User: A phenylalanine on one helix of the target, an EthD family reductase from a Chloroflexota bacterium, meets several side chains of this nanobody.

Target sequence: MVKLIVLLRTGARPPQYEEGYNHFLMLLEKLPGIRKKAVNSVYSGPGGLMPYRTVIEVYFDDRAALEAALTSEAGVEAGNALFNFAGPDAITLFADVMEEAFDGPDAAAPLD

Starting nanobody: EVQLVESGGGLVQAGGSLRLSCVASGITISGRQLAWYRQPPGNERDWVATITEFMPFYADSVKGRFTVSRDNAKNTLYLQMNSLEPEDTATYYCWDNVNRIWGQGTLVTVSS

Co-folded model of the target and the binder:
């Protein structure tokens, strides 16, 4: 798995920001080959400092799928929207994903 | 020290063309997220174009008329501006998103 990471810096938000942000989130769902989208709203940081208020993660099967999505018509539209509303506050990162799932502790079975 | 130095601005008639250059030092521009912004007289900076590792993105107002590109051998980012309109009059800035560095700007004036 690989992912696109979008970091949105904390900063002044013009009146149109929320409309552009919501539109961008909708466009991400249309990316070909998308497997998962996670939107992280940061609520705490060291000493109350939160240089990034929002972190968006978008998952693909592999690097080829991510590149195909970004270069597609949907990807161009999403990227244009991102840089339009976020300006210099948007950073894009690309990461290989190593995921391990851990089962929770065994649930106690009812004694019946 | 990271520096971005723009050049190529000037006075041009409506319908004309200009090519802006942004020479980078202290960084290698290959694969880097770099952008052009512009500040019309008396207004805030507006996003123009961003080039990423995979492809460029453009504001609606310049799409089809402007082209962002890079020359890795010269460590230079370009903005080719065609079919210029008086509304394109602005100081144009190069932006390095990673280091959050602006260039000094280059003035473009489009007369009717």
């Amino acid at each position: 798995m690989v992912k696109l990471i979008v970091l949105l810096r904390t900063g002044a938000r013009p009146p149109q920001y929320e409309e552009g942000y919501n539109h961008f989130l909708m466009l991400l769902e249309k990316l070909p080959g998308i497997r998962k989208k996670a939107v992280n709203s940061v609520y705490s940081g060291p000493g109350g400092l939160m240089p990034y208020r929002t972190v968006i993660e978008v998952y693909f099967d592999d690097r080829a799928a991510l590149e195909a999505a970004l270069t597609s018509e949907a990807g161009v539209e999403a990227g244009n929207a991102l840089f339009n509303f976020a300006g210099p506050d948007a950073i894009t990162l690309f990461a290989d994903v190593m995921e391990e799932a851990f089962d929770g502790p065994d649930a106690a079975a009812p004694l019946d | 020290e990271v520096q971005l130095v723009e050049s190529g601005g000037g006075l041009v008639q409506a319908g004309g063309s200009l090519r802006l250059s942004c020479v980078a030092s202290g960084i290698t521009i290959s694969g880097r997220q770099l952008a052009w912004y512009r500040q019309p007289p008396g207004n805030e900076r507006d996003w123009v174009a961003t080039i990423t590792e995979f492809m460029p993105f453009y504001a609606d107002s310049v799409k089809g008329r402007f082209t962002v590109s890079r020359d890795n051998a010269k460590n230079t980012l370009y903005l080719q501006m065609n079919s210029l309109e008086p509304e394109d009059t602005a100081t144009y800035y190069c932006w390095d998103n990673v280091n959050r560095i602006w260039g000094q700007g280059t003035l473009v004036t489009v007369s009717s």

How do they fit together?

Reply: That residue is the target's Phe83, surrounded by the binder's Gln33, Trp47, Thr50, Thr52 and Phe57, numbering sequentially along each chain. The binder's CDR2 loop lies against the target's helices, and CDR3 sits near its Pro88 loop. All structures and binding effects here are computed, not measured.

User: As a first step, does Gln33Leu with Thr50Phe strengthen binding?

Reply: No, predicted binding gets weaker. Gln33 in CDR1 touches target Phe83 and hydrogen-bonds to the Ala90 backbone and to Thr92, both backbone and side chain. Leucine cannot make those bonds and only grazes Thr92. Phe50 in CDR2 still meets Phe83, but binder Tyr58 loses its bond to target Asn80, while Trp47 gains one to Asn84. Either mutation could be responsible.

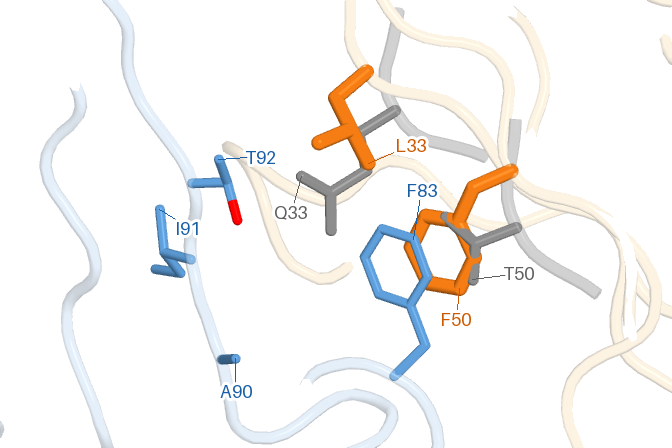
Gln33Leu and Thr50Phe near target Phe83 and Thr92, with old side chains gray, new ones orange and target residues blue. Throughout, dashed lines are the polar contacts of just the one model drawn; some don't hold up in repeat predictions, and the text doesn't count them.

User: Does the Asn97Ser variant hold onto the target as well as before?

Reply: Yes, and it is predicted to hold even better. Asn97 in CDR3 hydrogen-bonds to the backbone of target Ala90, whereas serine just brushes Ala90 and Ile91. These contacts don't explain the gain. Ser97 joins the best design so far.

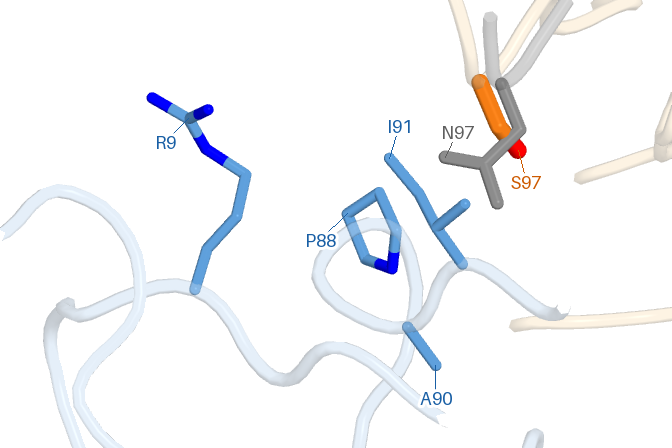
Asn97Ser beside target Ala90 and Ile91.

User: I'm thinking about Phe54Lys. Worth it?

Reply: Not for binding; no change is expected. Phe54 in CDR2 now rests against target Leu66, Glu67, Leu70 and Phe94. Lysine keeps the last two and forms a salt bridge with Glu67, which may offset losing the ring. Phe54 stays.

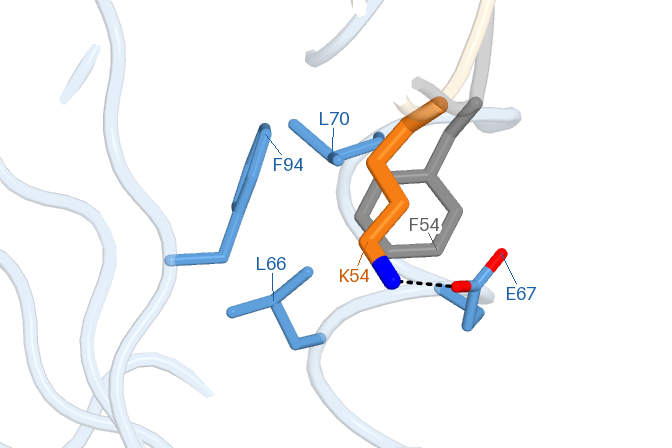
Phe54Lys among target Leu66, Glu67, Leu70 and Phe94.

User: Which direction does binding move with Tyr58Leu?

Reply: Downward, in the prediction. This CDR2 position bonds to target Asn80 through its own backbone, and leucine does the same. The contacts leave the drop unexplained, though the ring might support the loop's shape.

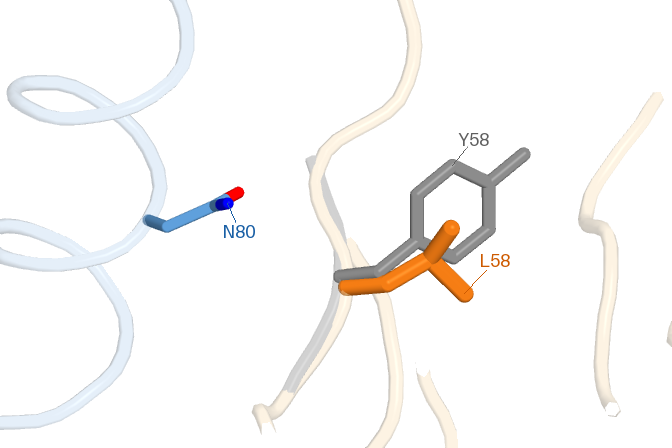
Tyr58Leu near target Asn80.

User: Tell me whether Phe54Gln affects binding.

Reply: It seems to: predicted binding weakens. Glutamine keeps target Leu70 and Phe94 but gives up Leu66 and Glu67. Unlike lysine, it has no charge to pair with Glu67, so perhaps nothing compensates for the lost packing.

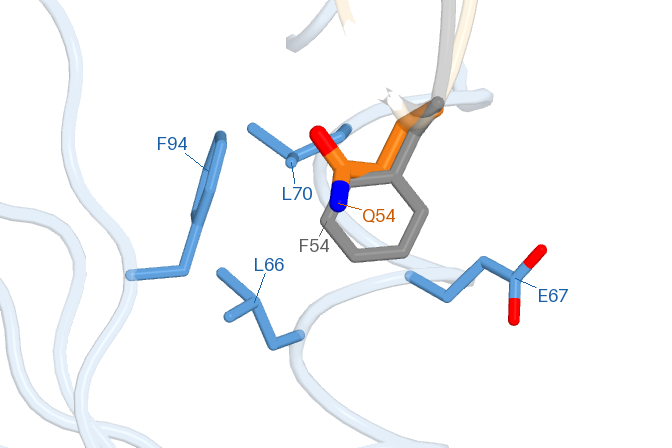
Phe54Gln with target Glu67, Leu70 and Phe94.

User: Does Gln33Glu with Thr50Ser strengthen binding?

Reply: No, modelled binding gets much weaker. Both residues still touch target Phe83, but position 33 loses its bonds to Ala90 and Thr92. Glutamate lacks the amide NH2 that can donate to backbone carbonyls, a plausible cause, although serine's missing methyl may also matter.

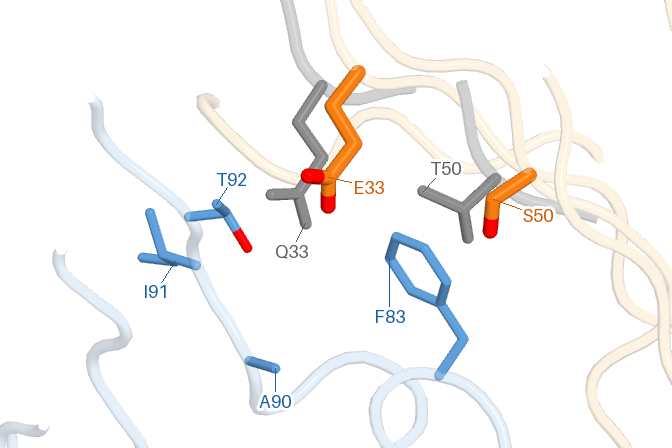
Gln33Glu and Thr50Ser near target Phe83, Ala90 and Thr92.

User: Does the Thr52Gln variant hold on as well as before?

Reply: Yes, about as well, by prediction. This CDR2 position leaves target Phe83, bonds to the Thr92 backbone and touches Phe94. Binder Met55 also reaches Phe94, while Phe54 loses Leu66, Leu70 and Phe94. The gains and losses appear to cancel, and Thr52 stays.

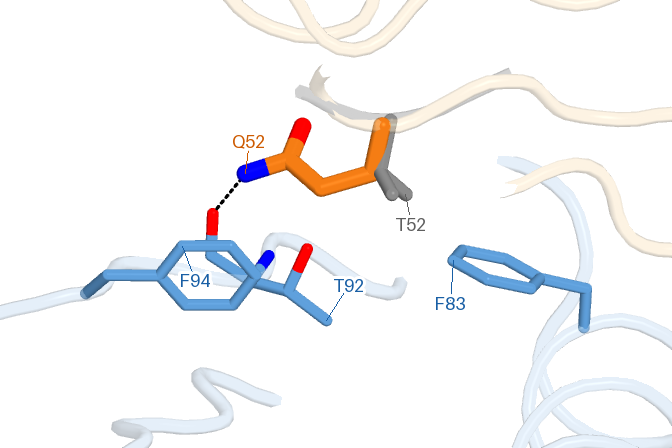
Thr52Gln with target Phe83, Thr92 and Phe94.

User: Is Thr50Leu worth it?

Reply: Probably not; binding is predicted to fall sharply. Leucine touches target Phe83 as threonine does, but binder Thr52 loses its own contact with that ring. A larger side chain may crowd this spot, even one whose greasy character should suit phenylalanine.

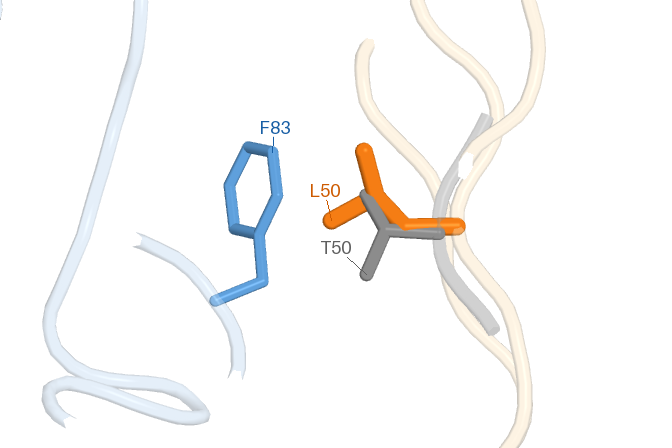
Thr50Leu against target Phe83.

User: Which way does binding move with Met55Arg and Tyr58Trp?

Reply: Nowhere; the prediction stays flat. Met55 in CDR2 lies against target Thr71 and Val76, while arginine only skims those and Leu70. Trp58 keeps the backbone bond to Asn80. Both may be tolerated, or their effects may cancel. Neither is kept.

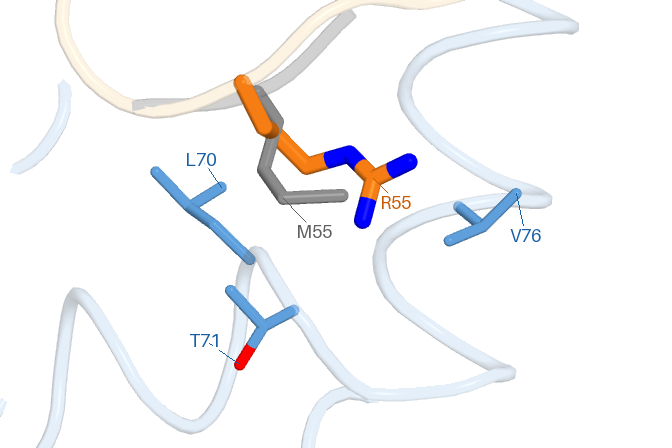
Met55Arg near target Leu70, Thr71 and Val76.

User: Tell me whether Tyr58Ser with Ser97Glu affects binding.

Reply: It seems to: predicted binding weakens greatly. Ser58 retains the backbone bond to target Asn80, and Glu97 makes firmer contact with Ile91 than serine does. Losing the ring at 58 or placing a charge against a hydrophobic residue could be costly, but this step cannot separate them.

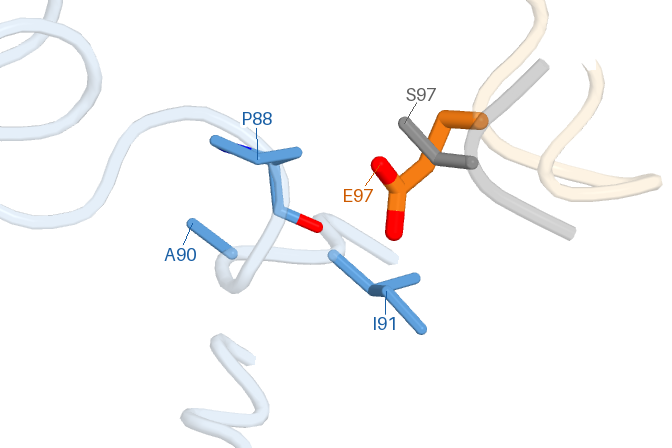
Ser97Glu beside target Pro88, Ala90 and Ile91.

User: Does Tyr58Val strengthen binding?

Reply: No, computed binding gets weaker, although the backbone bond to target Asn80 again survives. Every variant lacking an aromatic residue at 58 has fared worse, which suggests a structural role for the ring.

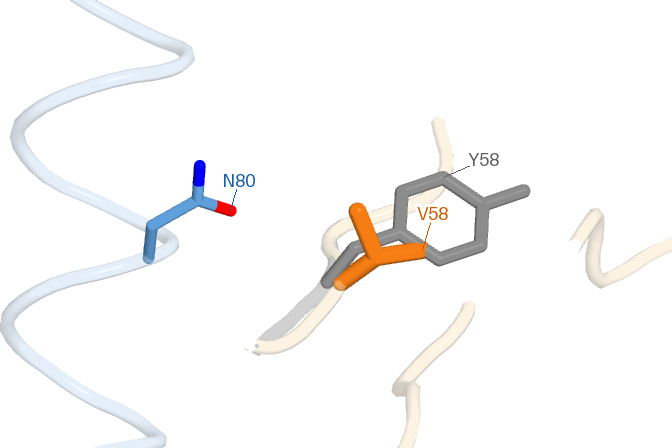
Tyr58Val near target Asn80.

User: Does the Phe54Tyr variant still hold on as well?

Reply: Yes, it is expected to hold just as well. Tyrosine covers the same target residues, Leu66, Glu67, Leu70 and Phe94, and its hydroxyl adds no hydrogen bond to the target. Phe54 remains.

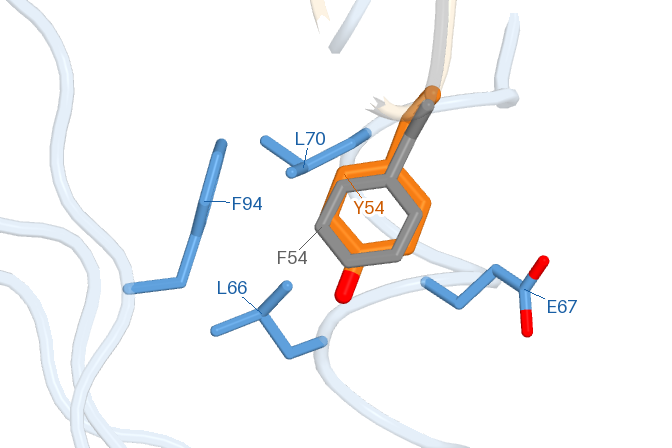
Phe54Tyr among target Leu66, Glu67, Leu70 and Phe94.

User: What about Thr52Val? Worth it?

Reply: Probably, yes. A gain in binding is predicted. Valine replaces threonine's hydroxyl with a methyl, keeping target Phe83 and adding Phe94, so it plausibly fits well between the two rings. Binder Met55 also gains Phe94, while Phe54 comes away from Leu66, Leu70 and Phe94. Val52 joins Ser97 in the best design so far.

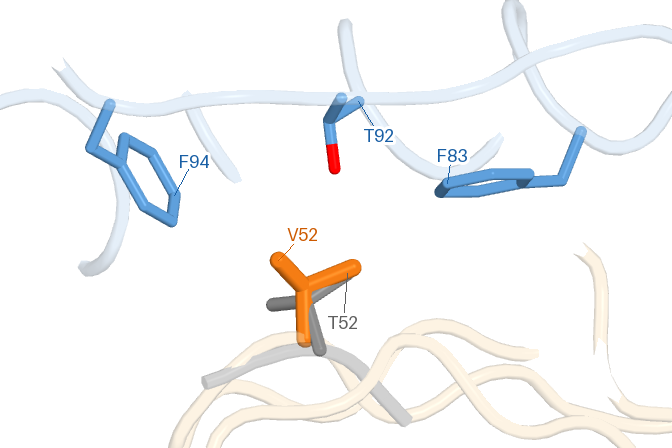
Thr52Val with target Phe83, Thr92 and Phe94.

User: Which direction does binding move with Ile29Val and Phe54Ile?

Reply: Neither way, according to the prediction. Position 29 in CDR1 has no lasting target contact with either side chain. Phe54 now touches target Glu67 and Thr71, and isoleucine merely grazes Glu67. Neither mutation is carried forward.

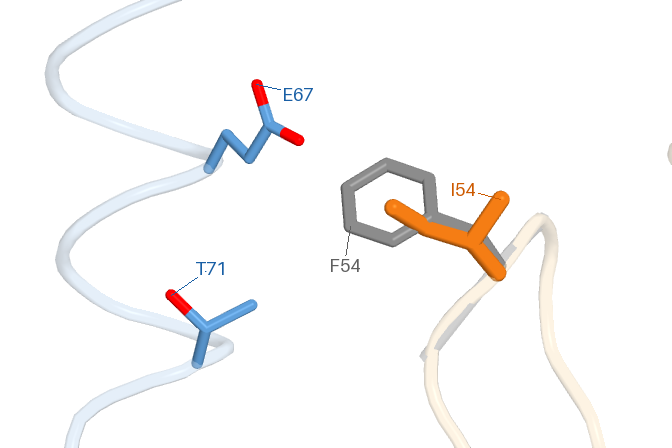
Phe54Ile near target Glu67 and Thr71.

User: Tell me whether Met55Leu with Trp95Lys affects binding.

Reply: It seems to: modelled binding weakens. Met55 now spans target Leu70, Thr71 and Phe94, but leucine reaches only Leu70. In CDR3, Lys95 touches target Pro88 as tryptophan does, yet brings a positive charge close to Arg9. Binder Tyr37 also loses its hold on target Gly87, and Phe54 on Glu67. Reduced packing and repulsion could both contribute.

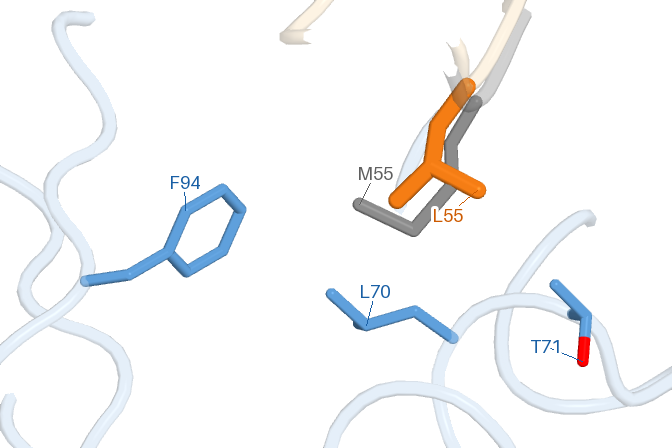
Met55Leu near target Leu70, Thr71 and Phe94.

User: Does Phe54Ile alone strengthen binding?

Reply: No, predicted binding stays about the same. Again, contact with target Glu67 and Thr71 shrinks to a light touch on Glu67. With Val52 present, the ring at 54 seems dispensable, though it stays for this step.

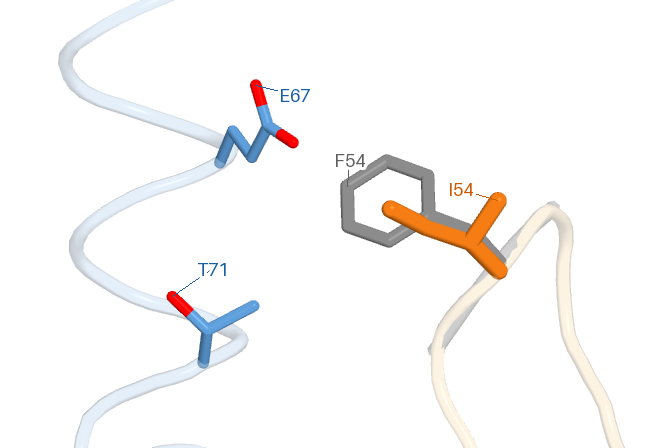
Phe54Ile alone, beside target Glu67 and Thr71.

User: Does the variant with Phe54Lys and Met55Phe hold on as well as before?

Reply: Yes, and even better in the prediction. Phe55 keeps methionine's contacts with target Leu70, Thr71 and Phe94 and adds Glu67. Lys54 only brushes Glu67, without its earlier salt bridge. A broad ring on this largely hydrophobic patch is the likelier cause, but Met55Phe is not tested alone. Both mutations enter the best design so far.

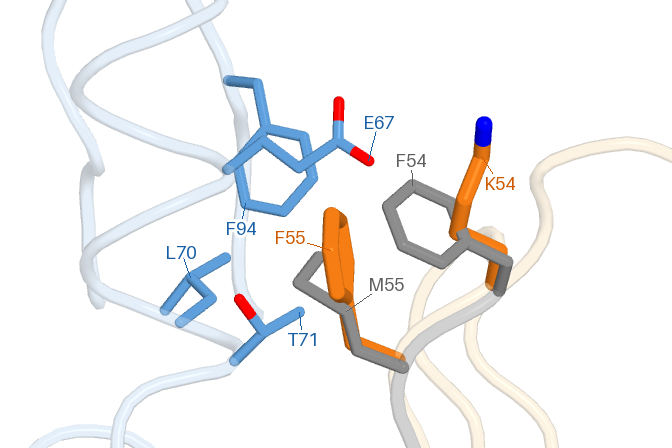
Met55Phe and Phe54Lys with target Glu67, Leu70, Thr71 and Phe94.

User: Would Val52Ser be worth it?

Reply: Not for binding; no change is expected. Serine gives up packing against target Phe83 and Phe94 but hydrogen-bonds to Thr92, and binder Phe55 picks up Leu66. A polar contact can apparently stand in for the hydrophobic ones here. Val52 is retained.

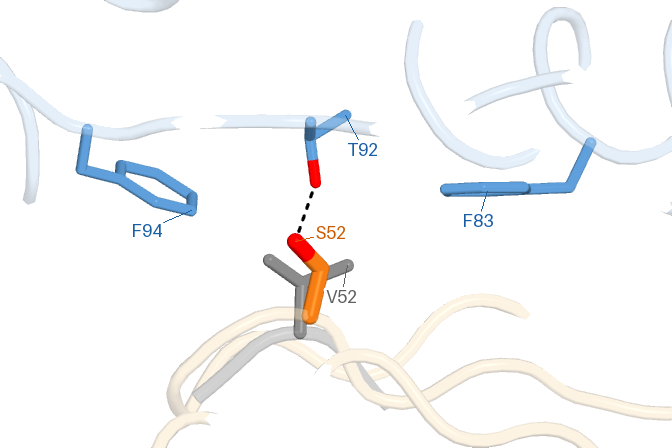
Val52Ser with target Phe83, Thr92 and Phe94.

User: Which direction does binding move with Ser97Asp?

Reply: Nowhere; it is predicted to stay flat. Aspartate lightly touches target Gly87 and Pro88 as well as serine's neighbors, Ala90 and Ile91. Since it is about as large as asparagine, small size alone probably doesn't explain serine's earlier gain. Ser97 stays.

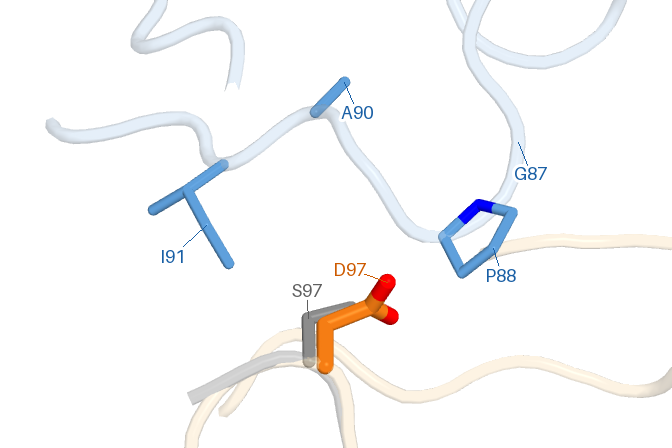
Ser97Asp beside target Gly87, Pro88, Ala90 and Ile91.

User: Which design is best overall?

Reply: The one with Thr52Val, Phe54Lys, Met55Phe and Asn97Ser. Its predicted binding is far better than the starting design's, and its interface is modelled with confidence.

Final nanobody: EVQLVESGGGLVQAGGSLRLSCVASGITISGRQLAWYRQPPGNERDWVATIVEKFPFYADSVKGRFTVSRDNAKNTLYLQMNSLEPEDTATYYCWDSVNRIWGQGTLVTVSS

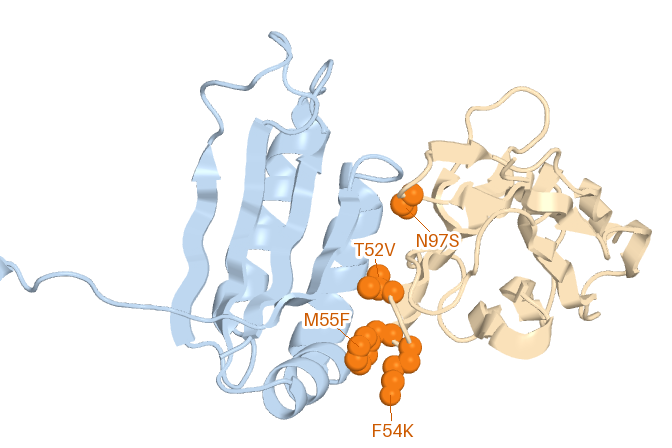
The whole final complex, with the target pale blue, the binder pale orange and side chains that differ from the start as orange spheres.

User: So what does this target want from a binder?

Reply: The predictions favor close packing around target Phe83, from binder Trp47, Phe57 and a compact Thr50, with Gln33 supplying hydrogen bonds to target Ala90 and Thr92. Binder Tyr37 and Trp95 cover target Pro88, and in the final model binder Arg100 forms a salt bridge with Asp89, despite lying near Arg9.

They also favor valine or serine at binder position 52, phenylalanine at 55 against target Leu70 and Phe94 (seen together with Lys54), an aromatic residue at 58, and serine or aspartate at 97. Position 54 accepts several side chains, though glutamine fares worse.

They argue against bulk at 50 and against removing the ring at 58. On the weaker evidence of paired mutations, they also discourage replacing Gln33, using glutamate at 97, and putting lysine at 95, close to the target's Arg9.